# Designing an antibody Fv against a Planctomycetota tyrosine phosphatase

An aspartate stood out among the alanines at the N terminus of the target, a protein-tyrosine-phosphatase from Planctomycetota. The starting Fv sat over this loop and the surface beside it.

Target sequence: MAADAVCALFVCEGNRHRSPTAEKLYSATPGVAARSAGLSSLARVELTEELLAWADVVFVMEARLEKLVRRRFVLGEKRLICLKIPDDYQFMQPELITVLTERLVPHLGEPK

Starting Fv: VH: EVTLKESGPALVKPTQTLTLTCTFSGFSPNTFLVVFGWIRQPPGKALEWLANIRNARRKAYNPSLKNRLTISKDTSKNQVVLTMTNMDPVDTATYYCARVKNSALAVWGQGTMVTVSS VL: DIQMTQSPSSLSASVGDRVTITCLASEDIRNYLAWYQQKPGKAPKLLIYAADNLESGVPSRFSGSGSGTDYTLTISSLQPEDFATYYCQQGGTPYITFGGGTKVEIK

Predicted structure:
Amino acid sequence: MAADAVCALFVCEGNRHRSPTAEKLYSATPGVAARSAGLSSLARVELTEELLAWADVVFVMEARLEKLVRRRFVLGEKRLICLKIPDDYQFMQPELITVLTERLVPHLGEPK
Amino acid sequence: EVTLKESGPALVKPTQTLTLTCTFSGFSPNTFLVVFGWIRQPPGKALEWLANIRNARRKAYNPSLKNRLTISKDTSKNQVVLTMTNMDPVDTATYYCARVKNSALAVWGQGTMVTVSS
Amino acid sequence: DIQMTQSPSSLSASVGDRVTITCLASEDIRNYLAWYQQKPGKAPKLLIYAADNLESGVPSRFSGSGSGTDYTLTISSLQPEDFATYYCQQGGTPYITFGGGTKVEIK
């Protein structure tokens, strides 16, 4: 892993639309290792303490989800950023890609 | 504008612990993701990397010095701190802090000279 | 540890000359290679990152090339202000290492 690589974890409810789109958006980006998870017990990939320990920064899609993560997990110094992206999109929908890019570029740079 | 400035003692006696502080600015809102490093250079000699930090769980130390080095970052104070134990005259050098970006040292402080002598 | 072997250790050249400095990595560093210029009494200045990307504000006479283990810094037409020591640096692992430096002197 390169000297300044960042491990970014994206979190939504079900891990089917929003967080997998963010993961794919950054999957080929140099210096970013992207993974995603969901808070639902029925999520495709459920958020765990192991995934949180792996992450340098956690992006949650909604304020409600942010509150849930903070309540359920010990975050310590871990940074949690709310993107404020509602559950109104499909996986890889162009409008979702646009809003994800706008909100993630200040933190992770342009996706590649 | 990104700036970095090193501070600490100019003179340290052998066996003492050196503490250096790097004060940084111009990184908001991304300060918690920014990787900082420490590098030293003995007079007339090559550059030697000491340590990098992103956060408490993501640190790296020069393997030949790791048992003497501790690095920490406090984003609320805009500081990175390096501690080096059991100083020796061979540790006399200019010490730099730097911002790591694209696996390179993109921004450097001006450096601070530390002399280790009786 | 990745060792960086930089050559030559010093060279003398005239204004206008093409200058080439090389770095050899002990293993593949996947283009995570940077070049620095350092003048006496000053901090190093980044010239090139990721093997061939020119840092903003660096004159276009500087260029980087190479891949794998072999990397080169080229100054296409040496200027009086290019009298300095140059270092390469790998960042392909969490453990940064530098080359030994090349002192460029003007005849």
């Amino acid at each position: 892993m390169a000297a300044d690589a960042v491990c970014a974890l994206f979190v939504c409810e079900g891990n089917r639309h929003r967080s997998p789109t963010a993961e794919k958006l950054y999957s080929a980006t140099p210096g970013v290792a992207a993974r995603s998870a969901g808070l639902s017990s029925l999520a495709r990939v459920e958020l765990t303490e192991e995934l949180l320990a792996w992450a340098d920064v956690v992006f949650v899609m909604e304020a409600r989800l942010e509150k849930l993560v903070r309540r359920r997990f010990v975050l310590g110094e871990k940074r949690l950023i709310c993107l404020k992206i509602p559950d109104d999109y499909q996986f890889m929908q162009p409008e979702l890609i646009t809003v994800l890019t706008e909100r993630l570029v200040p933190h992770l740079g342009e996706p590649k | 504008e990104v700036t970095l400035k090193e501070s600490g003692p100019a003179l340290v006696k052998p066996t003492q612990t050196l503490t250096l502080t790097c004060t940084f600015s111009g990184f908001s809102p991304n300060t918690f993701l920014v990787v900082f490093g420490w590098i030293r250079q003995p007079p007339g000699k090559a550059l030697e990397w000491l340590a990098n930090i992103r956060n408490a769980r993501r640190k790296a130390y020069n393997p030949s010095l790791k048992n003497r080095l501790t690095i920490s970052k406090d984003t609320s104070k805009n500081q990175v701190v390096l501690t080096m134990t059991n100083m020796d005259p061979v540790d006399t050098a200019t010490y730099y802090c730097a911002r790591v970006k694209n696996s390179a040292l993109a921004v450097w402080g001006q450096g601070t000279m530390v002399t280790v002598s009786s | 540890d990745i060792q960086m072997t930089q050559s030559p250790s010093s060279l003398s050249a005239s204004v206008g000359d093409r200058v080439t400095i090389t770095c050899l990595a002990s293993e593949d560093i996947r283009n995570y290679l940077a070049w620095y210029q350092q003048k006496p009494g000053k901090a190093p200045k980044l010239l090139i990152y990721a093997a061939d990307n020119l840092e903003s504000g660096v004159p276009s006479r500087f260029s980087g090339s190479g891949s794998g283990t072999d990397y080169t810094l080229t100054i296409s037409s040496l200027q009086p202000e290019d009298f300095a020591t140059y270092y390469c640096q790998q960042g392909g692992t969490p453990y940064i290492t530098f080359g030994g430096g090349t002192k460029v002197e003007i005849k």

The structures and binding effects described here may be plausible, but all were computed and none measured. Binder residues carry HC (heavy chain) or LC (light chain), while unprefixed residues belong to the target. Numbering runs sequentially along each chain and follows no antibody scheme.

## Step 1: HC N30I

HC N30, in CDR-H1, hydrogen-bonded to H107 and the backbone of P106. With isoleucine there, the design ranked about level with the start, and the mutation was not kept. The new side chain only grazed those two residues, which suggests that the lost hydrogen bonds had contributed little.

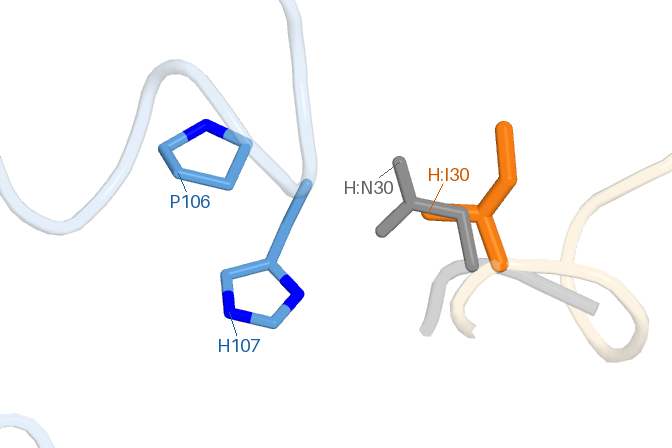
HC N30I beside target P106 and H107, with the old side chain in gray, the new one in orange and target residues in blue. Only one of the repeated predictions is pictured each time, with dashes for its possible hydrogen bonds; the text goes by what most predictions agree on, which may be fewer bonds.

## Step 2: HC R57Y + HC S103G

In CDR-H2, HC R57 held its positive charge close to that of K78. In CDR-H3, HC S103 bonded to D4 through both backbone and side chain. The modelled interface improved, making this the best design so far.

HC Y57 lightly brushed E77, and HC G103 retained the backbone bond to D4. Relief of charge repulsion is a likely explanation, although the glycine may also have helped.

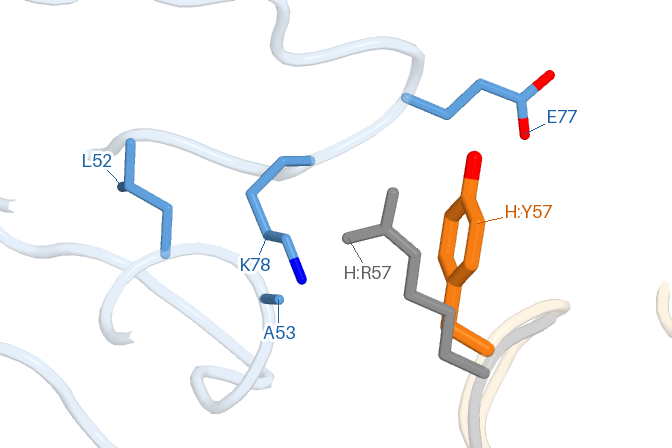
HC R57Y with target L52, A53, E77 and K78.

## Step 3: HC P29S + HC A56V + HC V100L + LC G92F

HC P29 and HC A56 had no steady target contact, HC V100 rested against D4, and LC G92 skimmed M1 and A2. The variant ranked higher, and all four mutations were carried forward.

HC V56 now met E77, HC L100 reached both A3 and D4, and LC F92 lay against M1, while HC S29 made no steady contact. Elsewhere, HC L33 gained V6 and LC Y32 gained M1, though the HC N30 bond to P106 and the contacts of LC T93 and LC I96 with A3 were lost. Broader nonpolar coverage probably outweighed those losses, but no single mutation can take the credit.

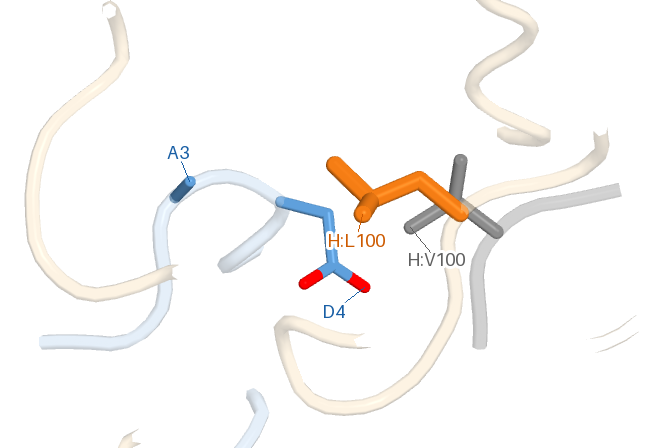
HC V100L with target A3 and D4.

## Step 4: HC V34I

HC V34 lay in CDR-H1 without a steady partner on the target. Lengthening it left the ranking essentially unchanged, so valine stayed. The isoleucine found no partner either, and contacts gained by HC N30 and HC R58 may have offset those lost by HC Y57.

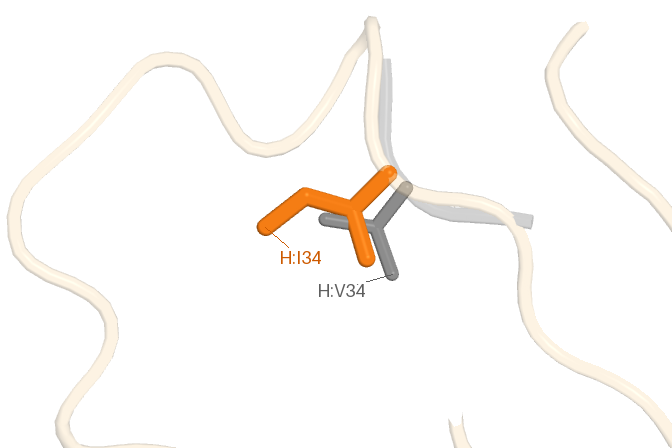
HC V34I, with no target residue near enough to draw.

## Step 5: LC T93D

LC T93, in CDR-L3, made only glancing contact with A3. The aspartate variant was neither a better nor a poorer predicted binder and was set aside. LC D93 touched A3 just as lightly, so the added charge apparently sat too far out to matter.

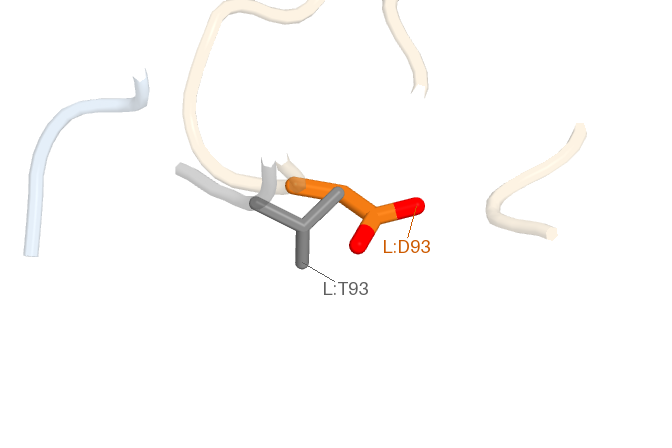
LC T93D, with no target residue within drawing distance.

## Step 6: HC N30D + HC L33Y + HC R54K + HC G103K

HC N30 grazed R79, HC L33 lay against V6 and V57, and HC G103 bonded to D4. HC R54 hydrogen-bonded to the backbones of D4 and A5, leaned on V6 and formed a salt bridge with D56. This combination ranked far lower and was dropped.

The Fv could not be placed reliably, leaving no new contacts to interpret. Lysine cannot reproduce arginine's spread of hydrogen bonds, and the larger residues at HC 33 and HC 103 may have crowded the site.

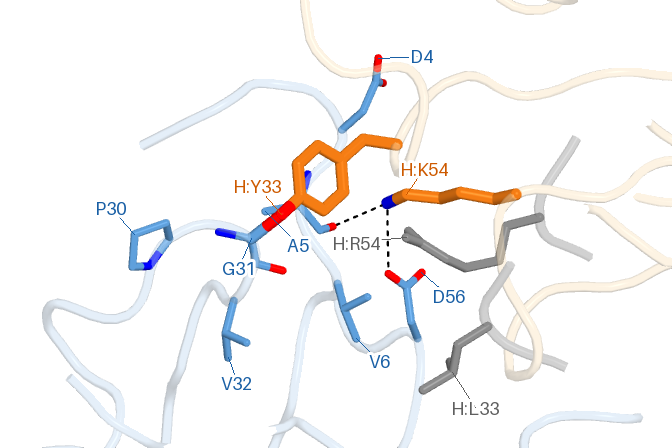
HC R54K and HC L33Y with target residues including D4, A5, V6 and D56.

## Step 7: HC G103Y + LC Y32W

HC G103 held D4 through its backbone, while LC Y32, in CDR-L1, covered M1 and A2. Enlarging both gave a much poorer predicted binder, which was discarded. No dependable binding arrangement emerged. The space around the target's N terminus may have been too tight for one or both new side chains.

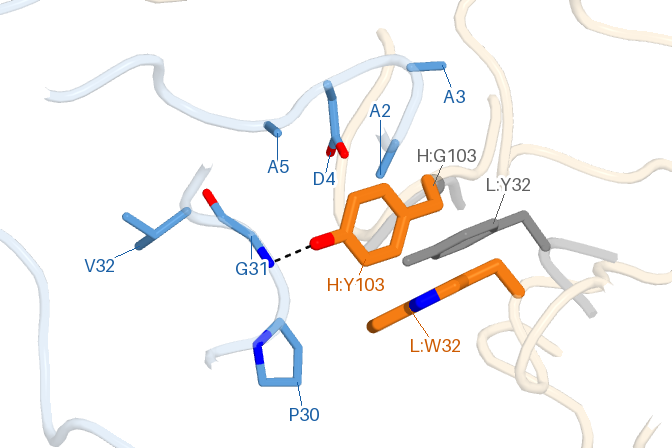
HC G103Y and LC Y32W with target residues including A2, A3, D4 and P30.

## Step 8: HC F32M + HC V35T + HC R58Y + LC I96M

HC F32 contacted R79, HC V35 contacted D4, and LC I96 just reached A3. HC R58 paired with D56 and hydrogen-bonded to the W54 backbone. The modelled interface deteriorated sharply, and none of the mutations was kept.

The position of the Fv became uncertain. Tyrosine cannot make the salt bridge to D56, which is one plausible cause among four simultaneous changes.

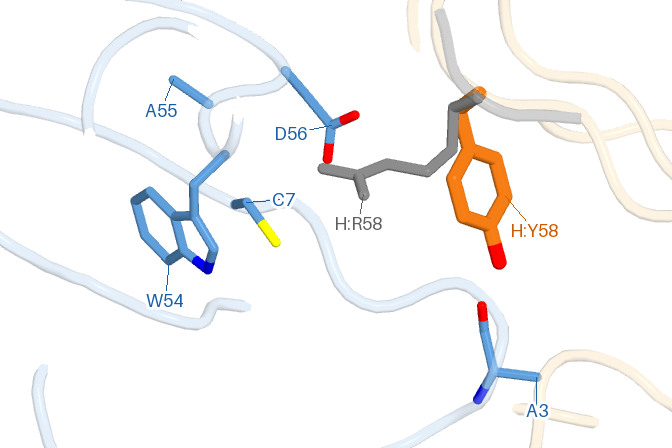
HC R58Y laid onto the earlier design's pose, with target W54, A55 and D56.

## Step 9: HC F32Y + LC Y32L

HC F32 rested on R79, and LC Y32 on M1 and A2. The pair of mutations ranked higher and gave the new best design so far.

HC Y32 contacted V57 as well as R79 and added a hydrogen bond to H107. LC L32 kept both N-terminal partners. The gain could have come from the new hydroxyl, from an aliphatic side chain fitting methionine and alanine more comfortably, or from both.

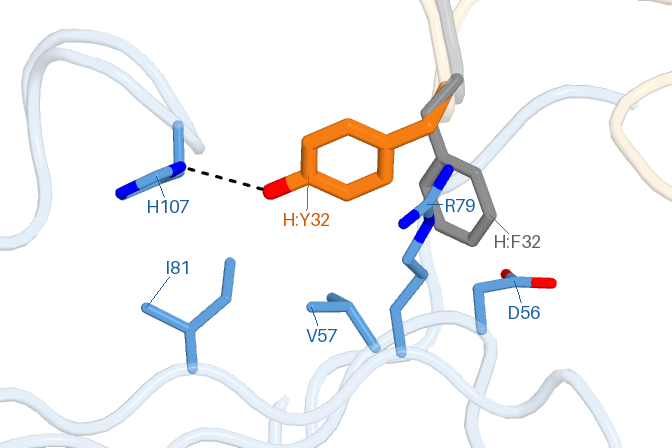
HC F32Y with target V57, R79, I81 and H107.

## Step 10: HC S29V + LC L32F + LC G91L + LC F92Y

HC S29 brushed P106, LC L32 covered M1 and A2, and LC F92 by now only skimmed M1 and A3. LC G91 shared a backbone-to-backbone hydrogen bond with A3. The result was a far poorer predicted binder and was not retained.

LC L91 pressed against A3 but lost the hydrogen bond, and LC Y92 had no steady contact. HC V29 and LC F32 kept their predecessors' partners. Loss of the backbone pairing is a reasonable suspect, though it was not tested alone.

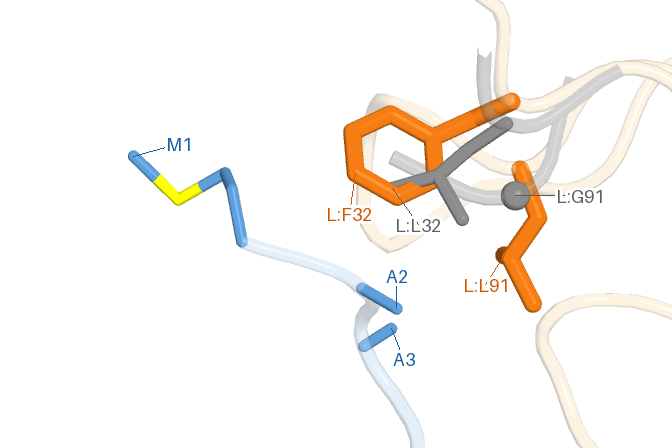
LC L32F and LC G91L with target M1, A2 and A3.

## Step 11: HC Y32F + HC V35A

HC Y32 touched V57 and R79 and bonded to H107, while HC V35 sat against D4. The ranking hardly moved, so the best design so far stood.

HC F32 exchanged the H107 bond for contact with I81, and HC A35 no longer reached D4. HC R54 lost its salt bridge to D56 as HC N55 gained a hydrogen bond there. Neither the tyrosine hydroxyl nor the valine contact appeared essential.

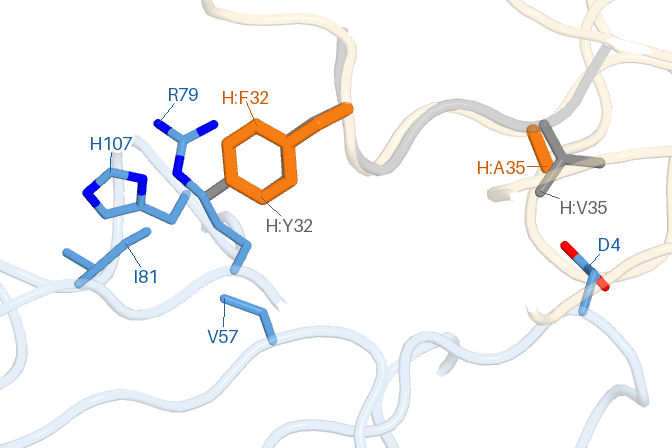
HC Y32F and HC V35A with target D4, V57, R79, I81 and H107.

## Step 12: HC Y57K + LC L32F

HC Y57 had settled against E77, hydrogen-bonding to the backbones of L75 and E77. LC L32 lay on M1 and A2. With these mutations the modelled interface deteriorated greatly, and both were dropped.

HC K57 made no steady contact, and HC V56 lost E77 too, whereas LC F32 still reached M1 and A2. A positive charge near K78 may have loosened the hold on this loop, consistent with step 2, but the phenylalanine cannot be cleared.

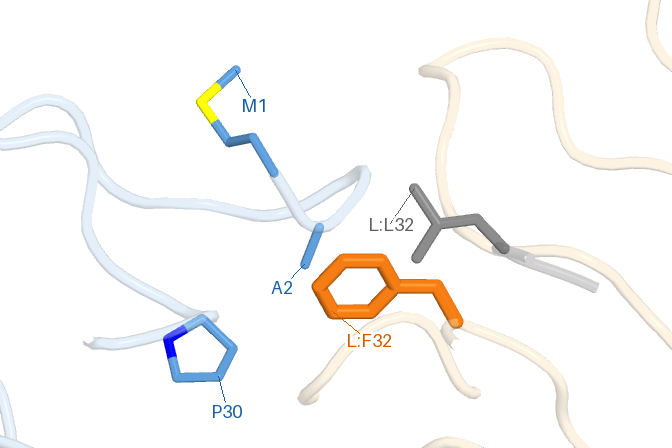
LC L32F with target M1, A2 and P30.

## Step 13: HC N55Y + LC G91F

HC N55 sat at the fringe of D56, and LC G91 paired with the A3 backbone. The doubly aromatic variant ranked much lower and was abandoned. It had no trustworthy placement on the target. As in step 10, bulk at LC 91 may have obstructed the backbone pairing, although HC Y55 could also have interfered.

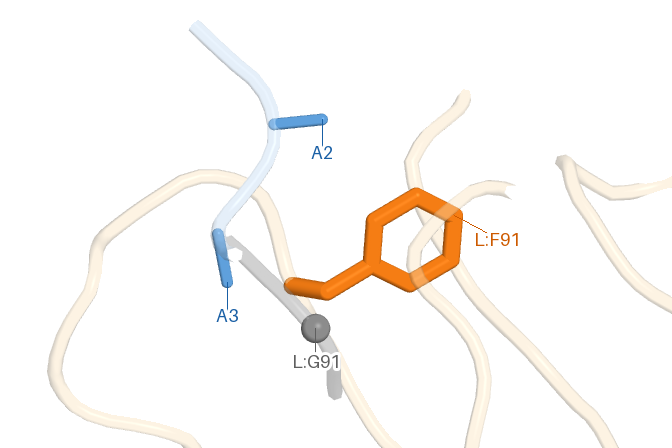
LC G91F with target A2 and A3.

## Step 14: HC Y32K + HC R58K

HC Y32 engaged V57, R79 and H107, while HC R58 engaged D56 and the W54 backbone. Two lysines made a much poorer predicted binder, and neither was kept.

HC K58 preserved both the salt bridge and the backbone bond, but HC K32 lost all steady contact. HC L33 also let go of V6, and HC Y57 of E77. This pattern points toward HC 32, where a ring gave way to a positive charge near R79.

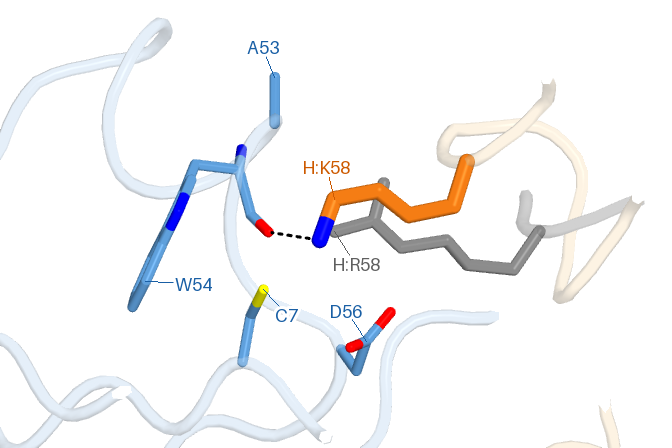
HC R58K with target C7, A53, W54 and D56.

## Step 15: HC Y32H + LC L32K

HC Y32 spanned V57, R79 and H107, and LC L32 covered M1 and A2. The design fell far down the ranking and was discarded. Its binding geometry was too uncertain to assign contacts. Lysine is an unlikely match for two nonpolar side chains, and histidine offers less ring surface than tyrosine, so either could have contributed.

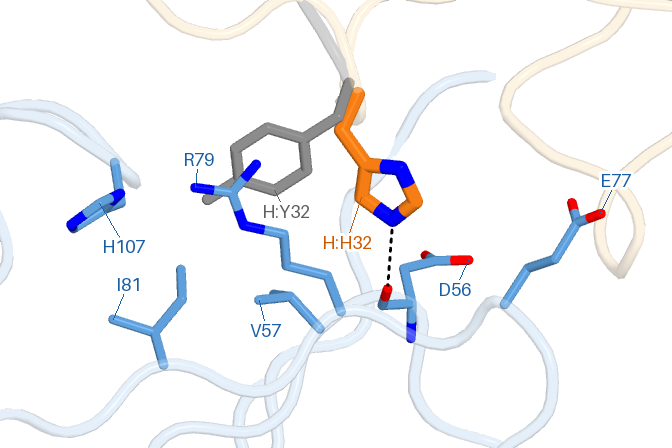
HC Y32H with target residues including V57, R79, I81 and H107.

## Step 16: LC L32I

LC L32 contacted M1 and A2. Swapping it for its isomer improved the modelled interface, and this became the best design so far.

LC I32 had the same partners. LC P94 gained contact with A3, while HC V35 lost D4 and HC Y57 lost its bond to L75. The gain belongs to this one mutation, yet the contacts do not clearly explain it. Branching nearer the backbone may have seated the N terminus more snugly.

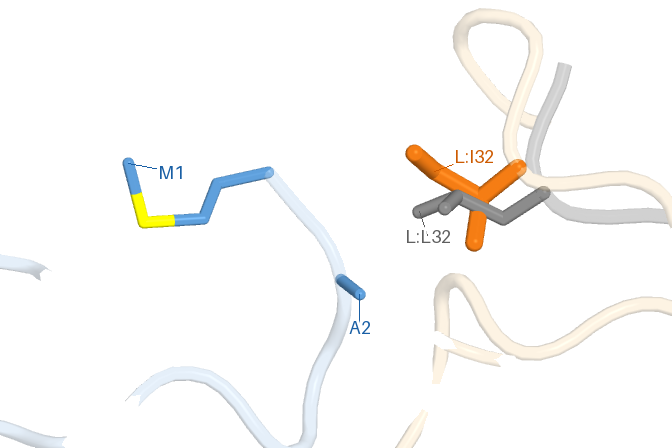
LC L32I with target M1 and A2.

## Step 17: HC Y32F + LC T93F

At this stage HC Y32 rested only on R79, and LC T93 grazed A3. The variant ranked far lower and was not carried forward.

HC F32 reached V57, R79 and I81, while LC F93 lay against M1 and A3 and formed a backbone bond with M1. LC P94 lost A3, but contacts mostly grew, so they do not explain the result. Since HC Y32F was tolerated in step 11, suspicion leans toward LC T93F.

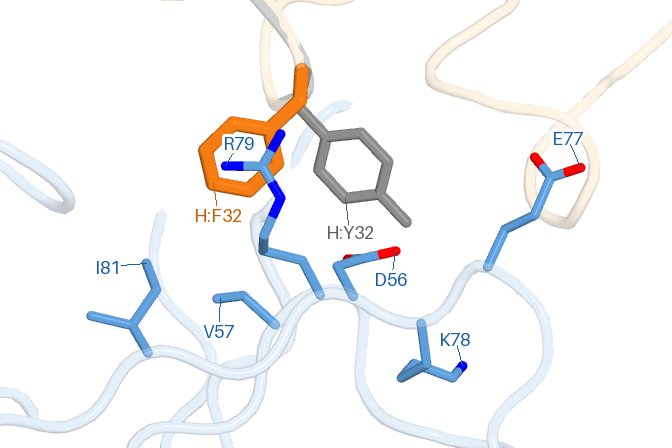
HC Y32F with target residues including V57, R79 and I81.

## Step 18: HC R58E + HC L100F

HC R58 formed a salt bridge with D56 and bonded to the W54 backbone, and HC L100 sat against D4. The modelled interface deteriorated severely, so both mutations were rejected. No reliable complex was obtained. Glutamate would be expected to repel D56, and phenylalanine may have crowded D4.

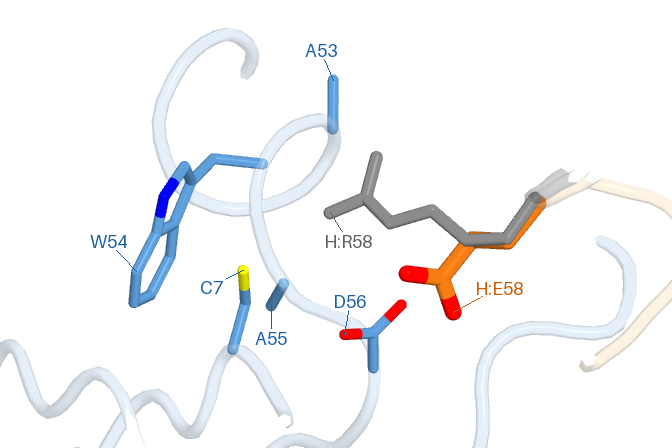
HC R58E laid onto the earlier design's pose, with target W54, A55 and D56.

## The resulting design

The overall best was the design from step 16, a far better predicted binder than the start. It carried HC P29S + F32Y + A56V + R57Y + V100L + S103G and LC Y32I + G92F.

Final Fv: VH: EVTLKESGPALVKPTQTLTLTCTFSGFSSNTYLVVFGWIRQPPGKALEWLANIRNVYRKAYNPSLKNRLTISKDTSKNQVVLTMTNMDPVDTATYYCARLKNGALAVWGQGTMVTVSS VL: DIQMTQSPSSLSASVGDRVTITCLASEDIRNILAWYQQKPGKAPKLLIYAADNLESGVPSRFSGSGSGTDYTLTISSLQPEDFATYYCQQGFTPYITFGGGTKVEIK

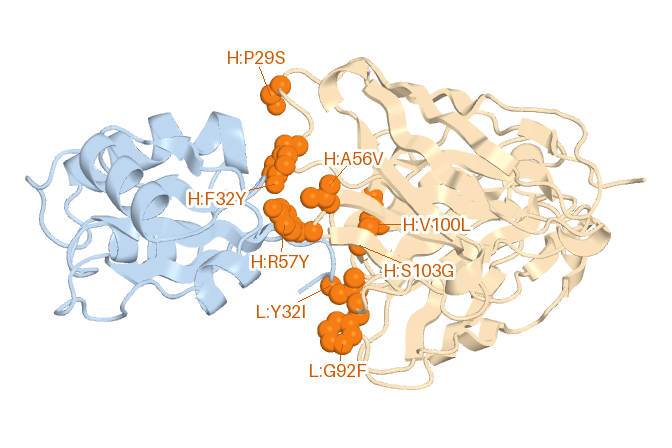
The whole final complex, with the target in pale blue, the binder in pale orange and side chains that differ from the start as orange spheres.

## What this target wants from a binder

At the target's N terminus, the predictions favored backbone hydrogen bonds surrounded by aliphatic side chains. LC G91 paired with A3, and the backbones of HC N102 and HC G103 held D4. Around them, LC I32 covered M1 and A2, LC P94 met A3, and HC L100 lay against D4. Isoleucine over leucine at LC 32 was the only gain traced to a single mutation.

Around D56 they favored positive charge, supplied by HC R54 and HC R58, with nonpolar HC L33 against V6 and V57. Along the E77 to R79 loop they favored uncharged residues: valine at HC 56, tyrosine at HC 57, and tyrosine or possibly phenylalanine at HC 32.

The predictions disfavored variants with lysine at HC 32, HC 57 or LC 32, loss of positive charge at HC 58, or bulky residues at LC 91, LC 93 or HC 103. Each of these came with other mutations, so the individual warnings remain inferences.